The target was an SseB protein N-terminal domain-containing protein from an unclassified Desulfuromonas.

Target sequence: MTPLDQALKSLHDDPESLENRHHFYSLFLQSNFFVPIFDQESGGVSSATGPKADPEKALPLIMEADGSNFMMLFDEEERVTAWAEEEVQCLTMPGYVAIAMATEGLHLAMNVGTDHAKQFVPEEINWLKQVVEKSAEAGAE

Starting minibinder sequence: KTLIEKVLEEEIKKMANSKKFSELFGIYIEDLGPSGKKKKISKESQEKLKKHLSEENKKYIKRLYEIFKKNQ

Backbone model:
Amino acid sequence: MTPLDQALKSLHDDPESLENRHHFYSLFLQSNFFVPIFDQESGGVSSATGPKADPEKALPLIMEADGSNFMMLFDEEERVTAWAEEEVQCLTMPGYVAIAMATEGLHLAMNVGTDHAKQFVPEEINWLKQVVEKSAEAGAE
Amino acid sequence: KTLIEKVLEEEIKKMANSKKFSELFGIYIEDLGPSGKKKKISKESQEKLKKHLSEENKKYIKRLYEIFKKNQ
């Protein structure tokens, strides 16, 4: 049970709570995530035993399910390994960077394979983009 | 409070009582990924992401790091 798992559980238990909404999304945006790396040569995940990815050029893995496209995020490395069923190379990034990277129409899939999985839909991501942009503007002054 | 926490508080208040906001909670994704039944890489979205991560987007991301680390 990670802090993010606890925040998501509290939000699920009382979704009308403004405190629970604030706690979950603030923790999400400021937490670091492991993000599987796409291997252009194999067309799959970047295996831990494969050529070492260059973090400057590496791309997050995007999965397709039921007509939707997802960037995969995990708050623990062991959750990546459990999901992938092998050790894979990952980027690490805060939630606000994952939001900044997301292309139009992309979903996020967080902690898939656990009891604490959450999908972020495009409208939710667009709202979070606005939060990030406004926060950056406030900090630039 | 961080810059993100302050702005998020205001944005949450603006969306209070939104029917759409309530619908965004509780979504579970059990069939996503290599361990699921429908493991597919999205080649078109991979290429779209590659184009999006231009020098401009990379500069924006670097600026986010500078601002949010400075104001921690």

All structures and effects described here are model predictions, plausible but never measured.

Under the binder edits Leu24→Trp/Gln46→Val, predicted binding was better. Leu24 had touched only the target's Glu124, whereas the broad indole also covered Val121, Glu123 and Trp127. Val46 gave up glutamine's hydrogen bonds to the target backbone and settled against nonpolar Phe38, Leu59 and Ile62. Either edit could have supplied the gain, and both were carried forward.

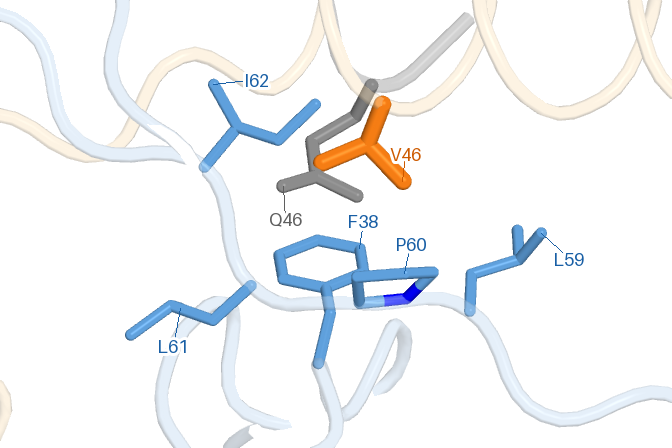
Gln46→Val beside target Phe38, Leu59 and Ile62, with the old side chain gray, the new one orange and target residues blue. Each close-up shows one of several predicted models, with close polar atoms joined by dashes; the description keeps to bonds found in a majority of the models.

With Lys39→Gly/Tyr65→Ile, the binder was expected to bind better. Gly39 only grazed the target's Met63, where lysine had rested, and Ile65 kept target Val97 but lost Pro94. These reduced contacts did not explain the improvement. The variant became the running best.

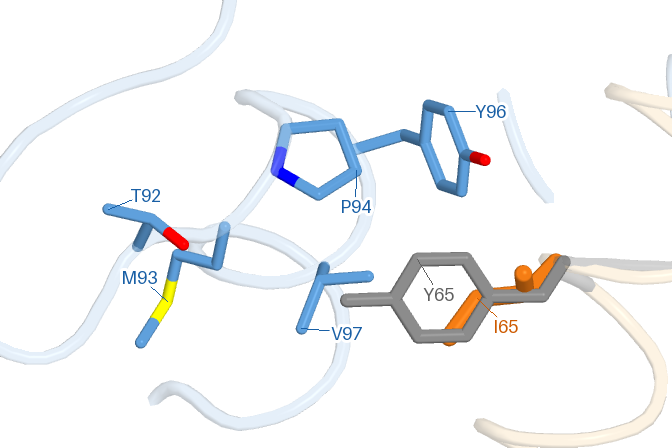
Tyr65→Ile with target Pro94, Tyr96 and Val97.

Relative to the running best, Gly26→Glu/Leu49→Ile did not appreciably alter the modelled association. Neither residue at binder position 26 made lasting contact. Ile49 stayed against the target's Pro60 and Thr103 and exchanged Ile62 for Met101, suggesting that this largely nonpolar patch accepted either isomer. The edits were not kept.

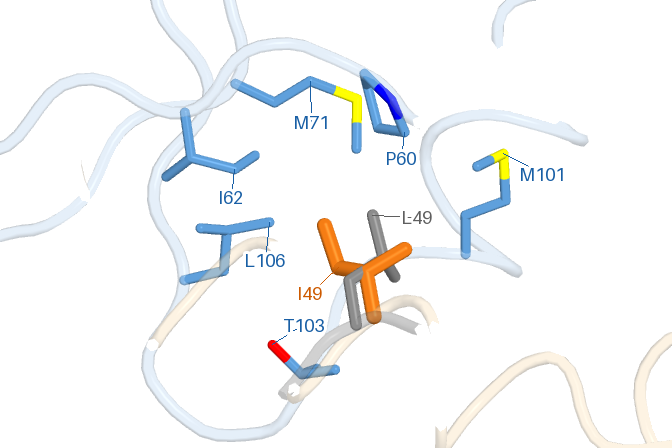
Leu49→Ile among target Pro60, Ile62, Met101 and Thr103.

As a result of Phe25→Leu/Tyr28→Glu/Leu32→Tyr, predicted affinity increased. The smaller Leu25 kept the target's Leu11 and traded phenylalanine's other partners for His12 and Pro15. Tyr28 had only brushed target Gln119, but Glu28 hydrogen-bonded to it through its backbone. Tyr32 retained target Phe70 and a backbone bond to Trp83 while exchanging Met72 for Ala65. All three edits were carried forward, their separate contributions unknown.

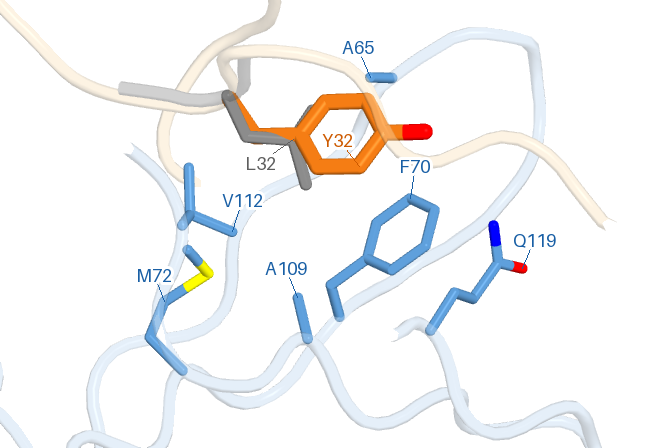
Leu32→Tyr near target Ala65, Phe70 and Met72.

Under Phe21→Tyr/Ser45→Ala, computed binding was essentially unaffected. Tyr21 lay against the target's Arg21, Tyr25 and Trp127, as phenylalanine had. Ala45 remained beside target Ile62 and Asn69 but lacked serine's hydrogen bond to the latter, which therefore seemed dispensable. The running best stood.

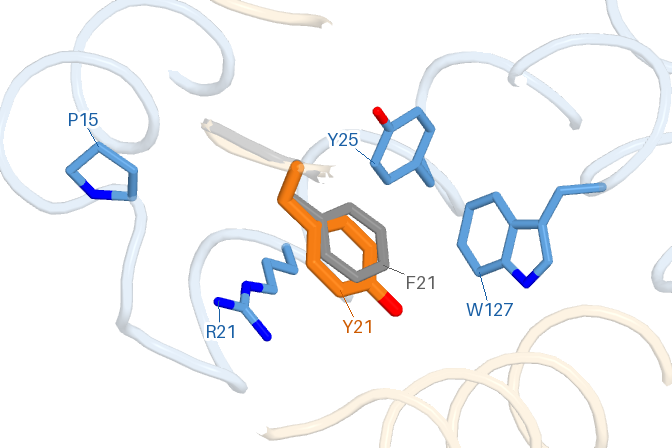
Phe21→Tyr against target Arg21, Tyr25 and Trp127.

When Ile29→Asn/Pro34→Met/Gly39→His was introduced, the binder was predicted to bind worse. Ile29 had nestled among the target's Ala109, Val112, Ala117, Lys118 and Gln119. Asparagine hydrogen-bonded to the target backbone but lost Ala109 and Val112, possibly a poor exchange at a partly hydrophobic site. New contacts from Met34 to target Trp83 and Ala84, and from His39 to Met63, came with the loss of two nearby salt bridges. The variant was discarded.

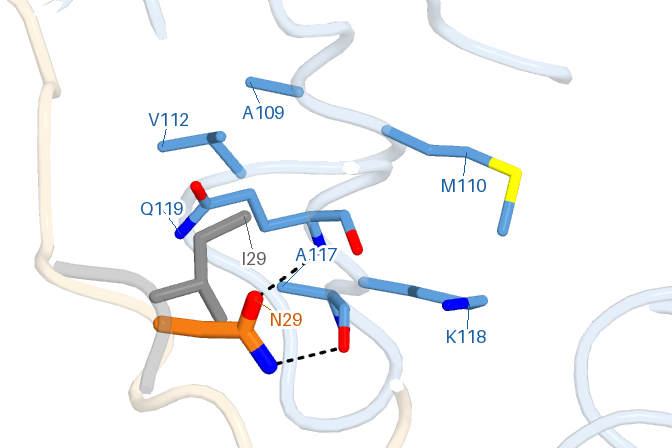
Ile29→Asn among target Ala109, Val112, Ala117 and Gln119.

Relative to the running best, Val7→Thr/Glu9→Pro/Leu49→Lys greatly weakened the predicted association, and the variant was dropped. The complex could not be modelled reliably, so its contacts were unknown. Threonine added polarity where Val7 had met the target's Val131, Lys134 and Ser135. Proline could have disrupted the binder's first helix, and lysine brought charge to a site lined by target Pro60, Ile62 and Met101. Any of these might have been responsible.

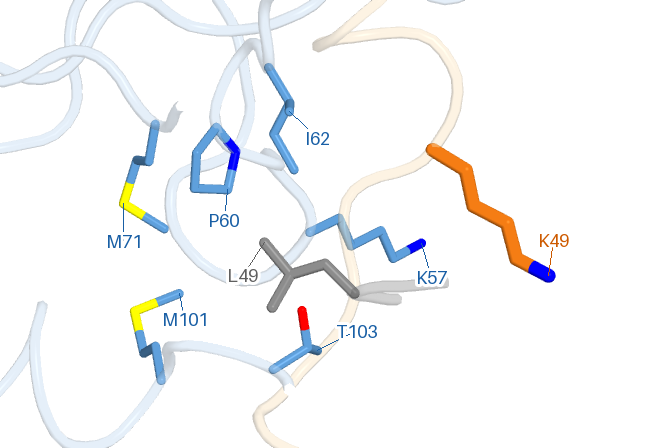
Leu49→Lys, laid onto the earlier design's pose, near target Pro60, Ile62 and Met101.

As a result of Ala16→Tyr/Trp24→His/Leu25→Met, expected affinity decreased. Tyr16 still touched the target's Leu18 but lost a backbone hydrogen bond to Arg21. The smaller ring of His24 no longer reached target Glu124 or Trp127, and Met25 kept Leu11 without His12 or Pro15. Thinner contact at all three positions plausibly explained the decline, and none of the edits was retained.

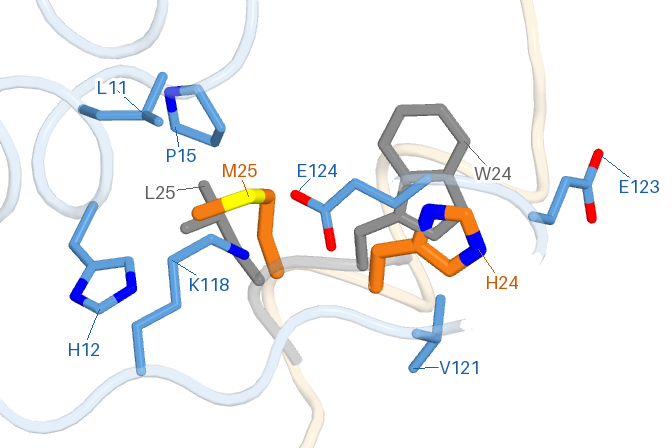
Trp24→His/Leu25→Met with target Leu11, His12, Pro15, Val121 and Glu124.

Under Val46→Pro/Ile61→Ala, modelled binding was worse. Pro46 kept the target's Phe38 and Leu59 but exchanged Ile62 for polar Gln40, and it may have strained the binder's third helix. Ala61 scarcely reached target Val97, which isoleucine had covered. Both edits sacrificed a hydrophobic contact, and both were set aside.

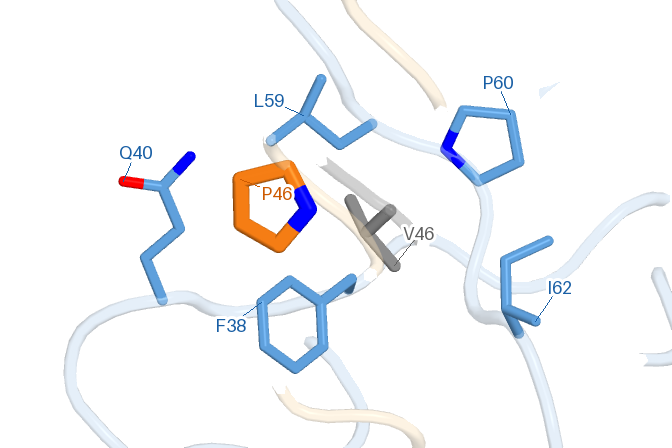
Val46→Pro beside target Phe38, Gln40, Leu59 and Ile62.

With Trp24→Gln/Leu64→Ala, the binder was predicted to bind far worse. Of tryptophan's target partners, Gln24 retained only Val121. Ala64 lost both target Tyr96 and Val132, leaving it without a stable contact. Shrinking two hydrophobic side chains at once probably caused the large drop, though their shares could not be separated. The running best was unchanged.

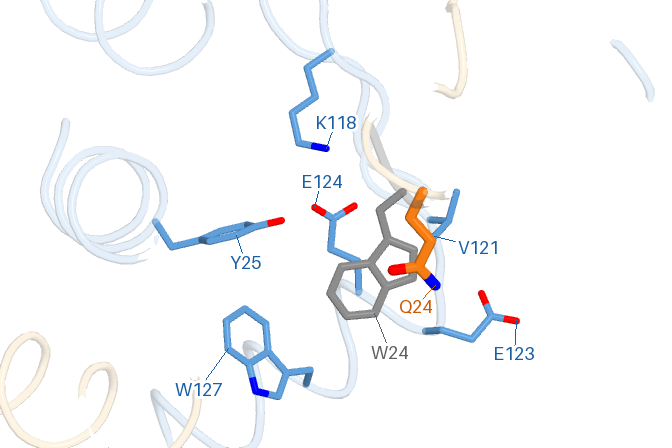
Trp24→Gln near target Val121, Glu123, Glu124 and Trp127.

Relative to the running best, Lys48→Arg/Lys50→Arg left the computed association much as it was. Arg48, like lysine, only skimmed the target's Thr103, and Arg50 preserved the contact with Leu59. With charge conserved and no new partners, the edits offered no evident advantage and were not adopted.

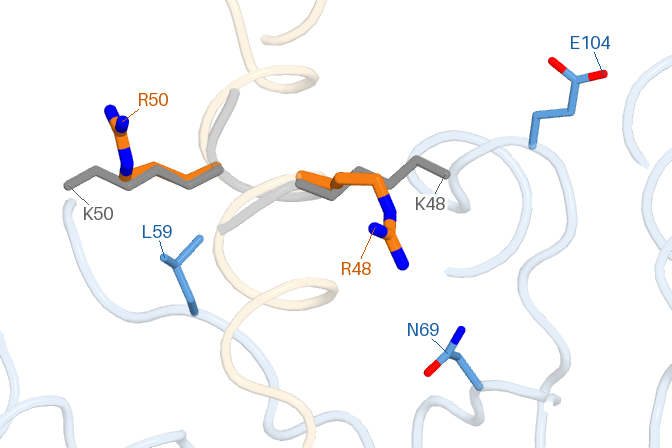
Lys48→Arg/Lys50→Arg with target Leu59, Asn69 and Glu104.

As a result of Thr2→Pro/Ala16→Leu/Ile67→Asn, predicted affinity fell. Pro2 lost threonine's hydrogen bond and packing with the target's Gln30. Leu16, like tyrosine before it, kept target Leu18 but forfeited the backbone bond to Arg21, hinting that bulk here displaced the binder's loop. Asn67 only grazed target Ala136, whereas isoleucine had covered both it and Gly139. The variant was rejected.

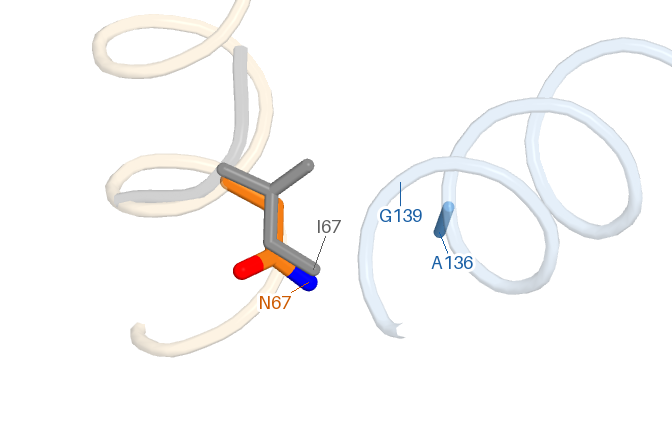
Ile67→Asn beside target Ala136 and Gly139.

Under Ile12→Val/Ser45→Gly, expected binding was about the same. The shorter Val12 kept the target's Arg21 and Trp127 while releasing Leu18 and His22. Gly45 made only faint contact with target Ile62 and Asn69, again suggesting that serine's side chain mattered little. Neither edit was carried forward.

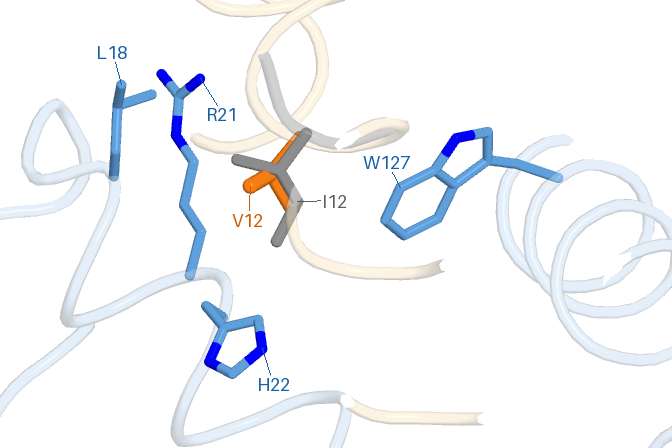
Ile12→Val among target Leu18, Arg21, His22 and Trp127.

When Lys20→Tyr/Ile29→Tyr was made, the binder was expected to bind worse. Tyr20 lost lysine's salt bridge to the target's Glu123 and found no substitute. Tyr29 kept target Val112 and Ala117 and hydrogen-bonded to the Gly113 backbone, but left Ala109, Lys118 and Gln119. As with asparagine, a polar bond may not have repaid isoleucine's close fit, although the lost salt bridge could equally have been the cause. The edits were discarded.

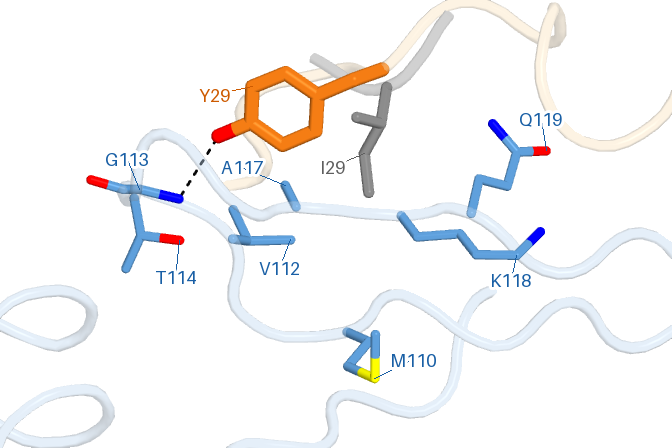
Ile29→Tyr with target Val112, Gly113, Ala117 and Lys118.

Relative to the running best, Leu3→Phe/Lys40→Arg/Ile67→Lys made little difference to the predicted association. Phe3 added the target's Ser135 to leucine's contacts with Ala138 and Gly139. Arg40 preserved the backbone pairing with target Glu64 and added a salt bridge. Lys67 lost target Gly139 but lay along Ala136 and hydrogen-bonded to the target backbone, so this position apparently did not require a purely hydrophobic residue. The running best remained.

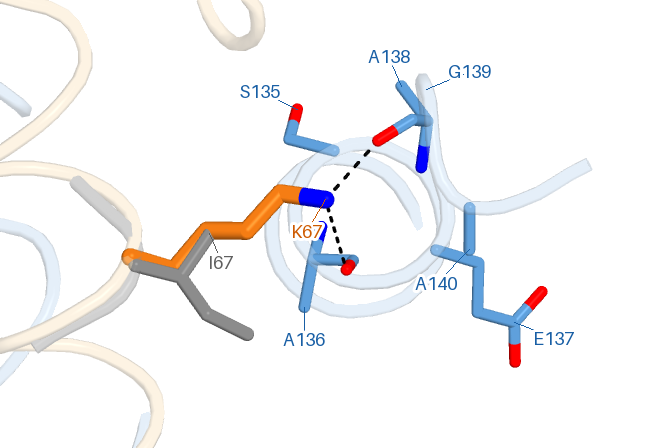
Ile67→Lys near target Ala136, Ala138 and Gly139.

As a result of Lys40→Tyr/Leu64→Phe, computed affinity decreased. Tyr40 kept the backbone pairing with the target's Glu64 and added packing and another hydrogen bond. Phe64 reached target Ala100 and Ala136 as well as Tyr96 and Val132. The richer contacts did not account for the decline, though crowding by the ring or loss of positive charge beside Glu64 was conceivable. The variant was not kept.

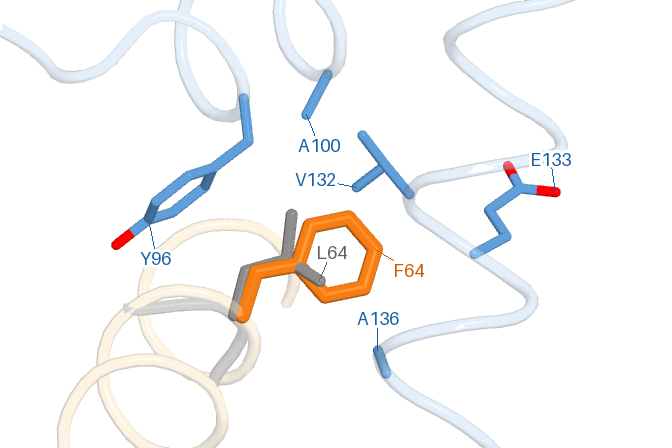
Leu64→Phe among target Tyr96, Ala100, Val132 and Ala136.

Under Glu11→Val/Lys50→Glu/Tyr60→Trp, modelled binding was largely unaffected. Val11 left the target's Val131 and Lys134 for Trp127, and the binder's Glu10 took over the salt bridge to Lys134, perhaps compensating. Glu50 still rested on target Leu59 despite its reversed charge, and Trp60, like tyrosine, only brushed the target near Ala100. The edits were set aside.

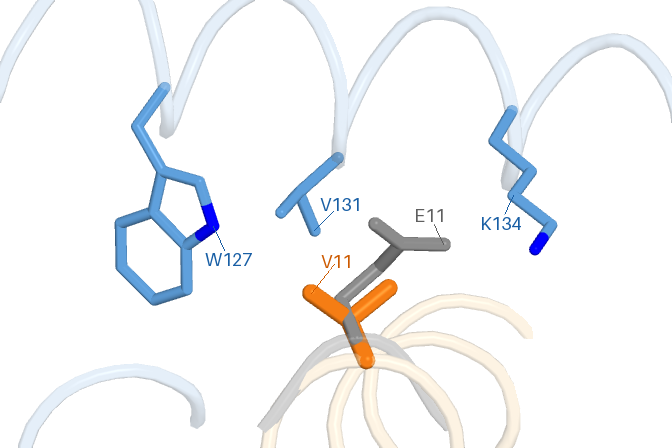
Glu11→Val with target Trp127, Val131 and Lys134.

With Lys48→Gln/Leu49→Ile, the binder was predicted to bind about equally well. Gln48 remained at the fringe of the target's Thr103, so lysine's charge seemed unimportant. Ile49 kept target Pro60 and Ile62 but not Met101 or Thr103, and the isomer was again tolerated without being adopted.

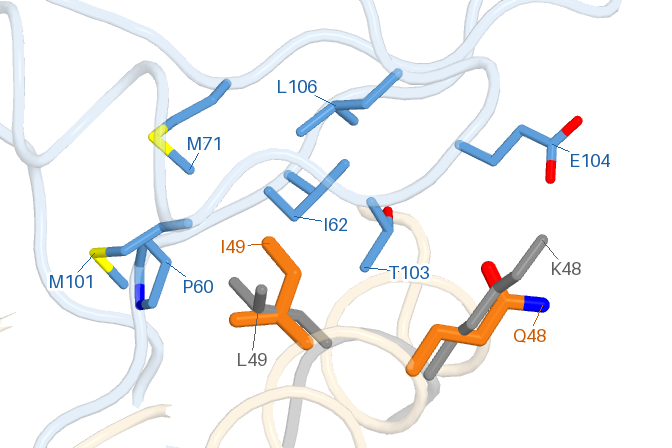
Lys48→Gln/Leu49→Ile near target Pro60, Ile62, Met101 and Thr103.

The best design overall thus combined Leu24→Trp/Phe25→Leu/Tyr28→Glu/Leu32→Tyr/Lys39→Gly/Gln46→Val/Tyr65→Ile. It was predicted to bind far better than the starting design, and its interface was modelled with confidence.

Final sequence: KTLIEKVLEEEIKKMANSKKFSEWLGIEIEDYGPSGKKGKISKESVEKLKKHLSEENKKYIKRLIEIFKKNQ

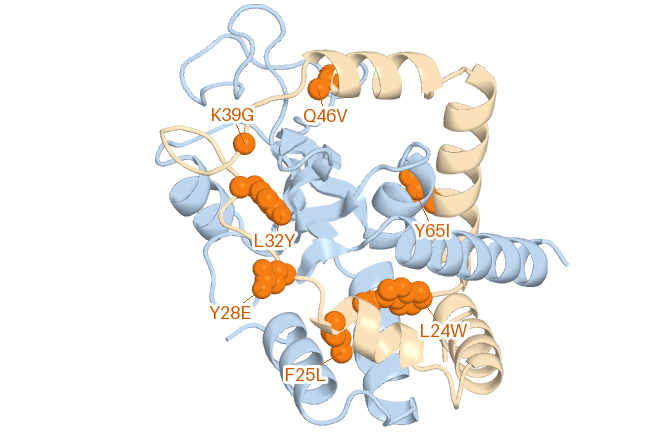
The final complex, with the target pale blue, the binder pale orange and side chains that differ from the start as orange spheres.

Taken together, the predictions favored well-fitted hydrophobic side chains at several sites, although combined edits made each assignment an inference. The binder's first helix laid Ile4, Val7, Leu8 and Ile12 across the target's His22, Tyr25, Leu29, Trp127 and Val131. Binder position 24 favored a broad tryptophan spanning target Val121 and Trp127, with leucine next door against Leu11 and Pro15. Position 29 favored isoleucine by target Ala109 and Val112. Branched aliphatic residues suited binder positions 46 and 49 around target Ile62, and positions 61 and 65 over Val97. Leucine at 64, alongside Phe68, covered target Tyr96 and Val132.

The favored design also kept a small residue at binder position 16, the Thr2 hydrogen bond to target Gln30, the Lys20 salt bridge to target Glu123 and backbone pairing with target Ile62 and Glu64. Binder positions 45, 48 and 50 were permissive. The predictions argued against prolines in helices, charge at 49, smaller residues at 24 or 61, alanine or phenylalanine at 64, and trading snug nonpolar packing for hydrogen bonds at 29.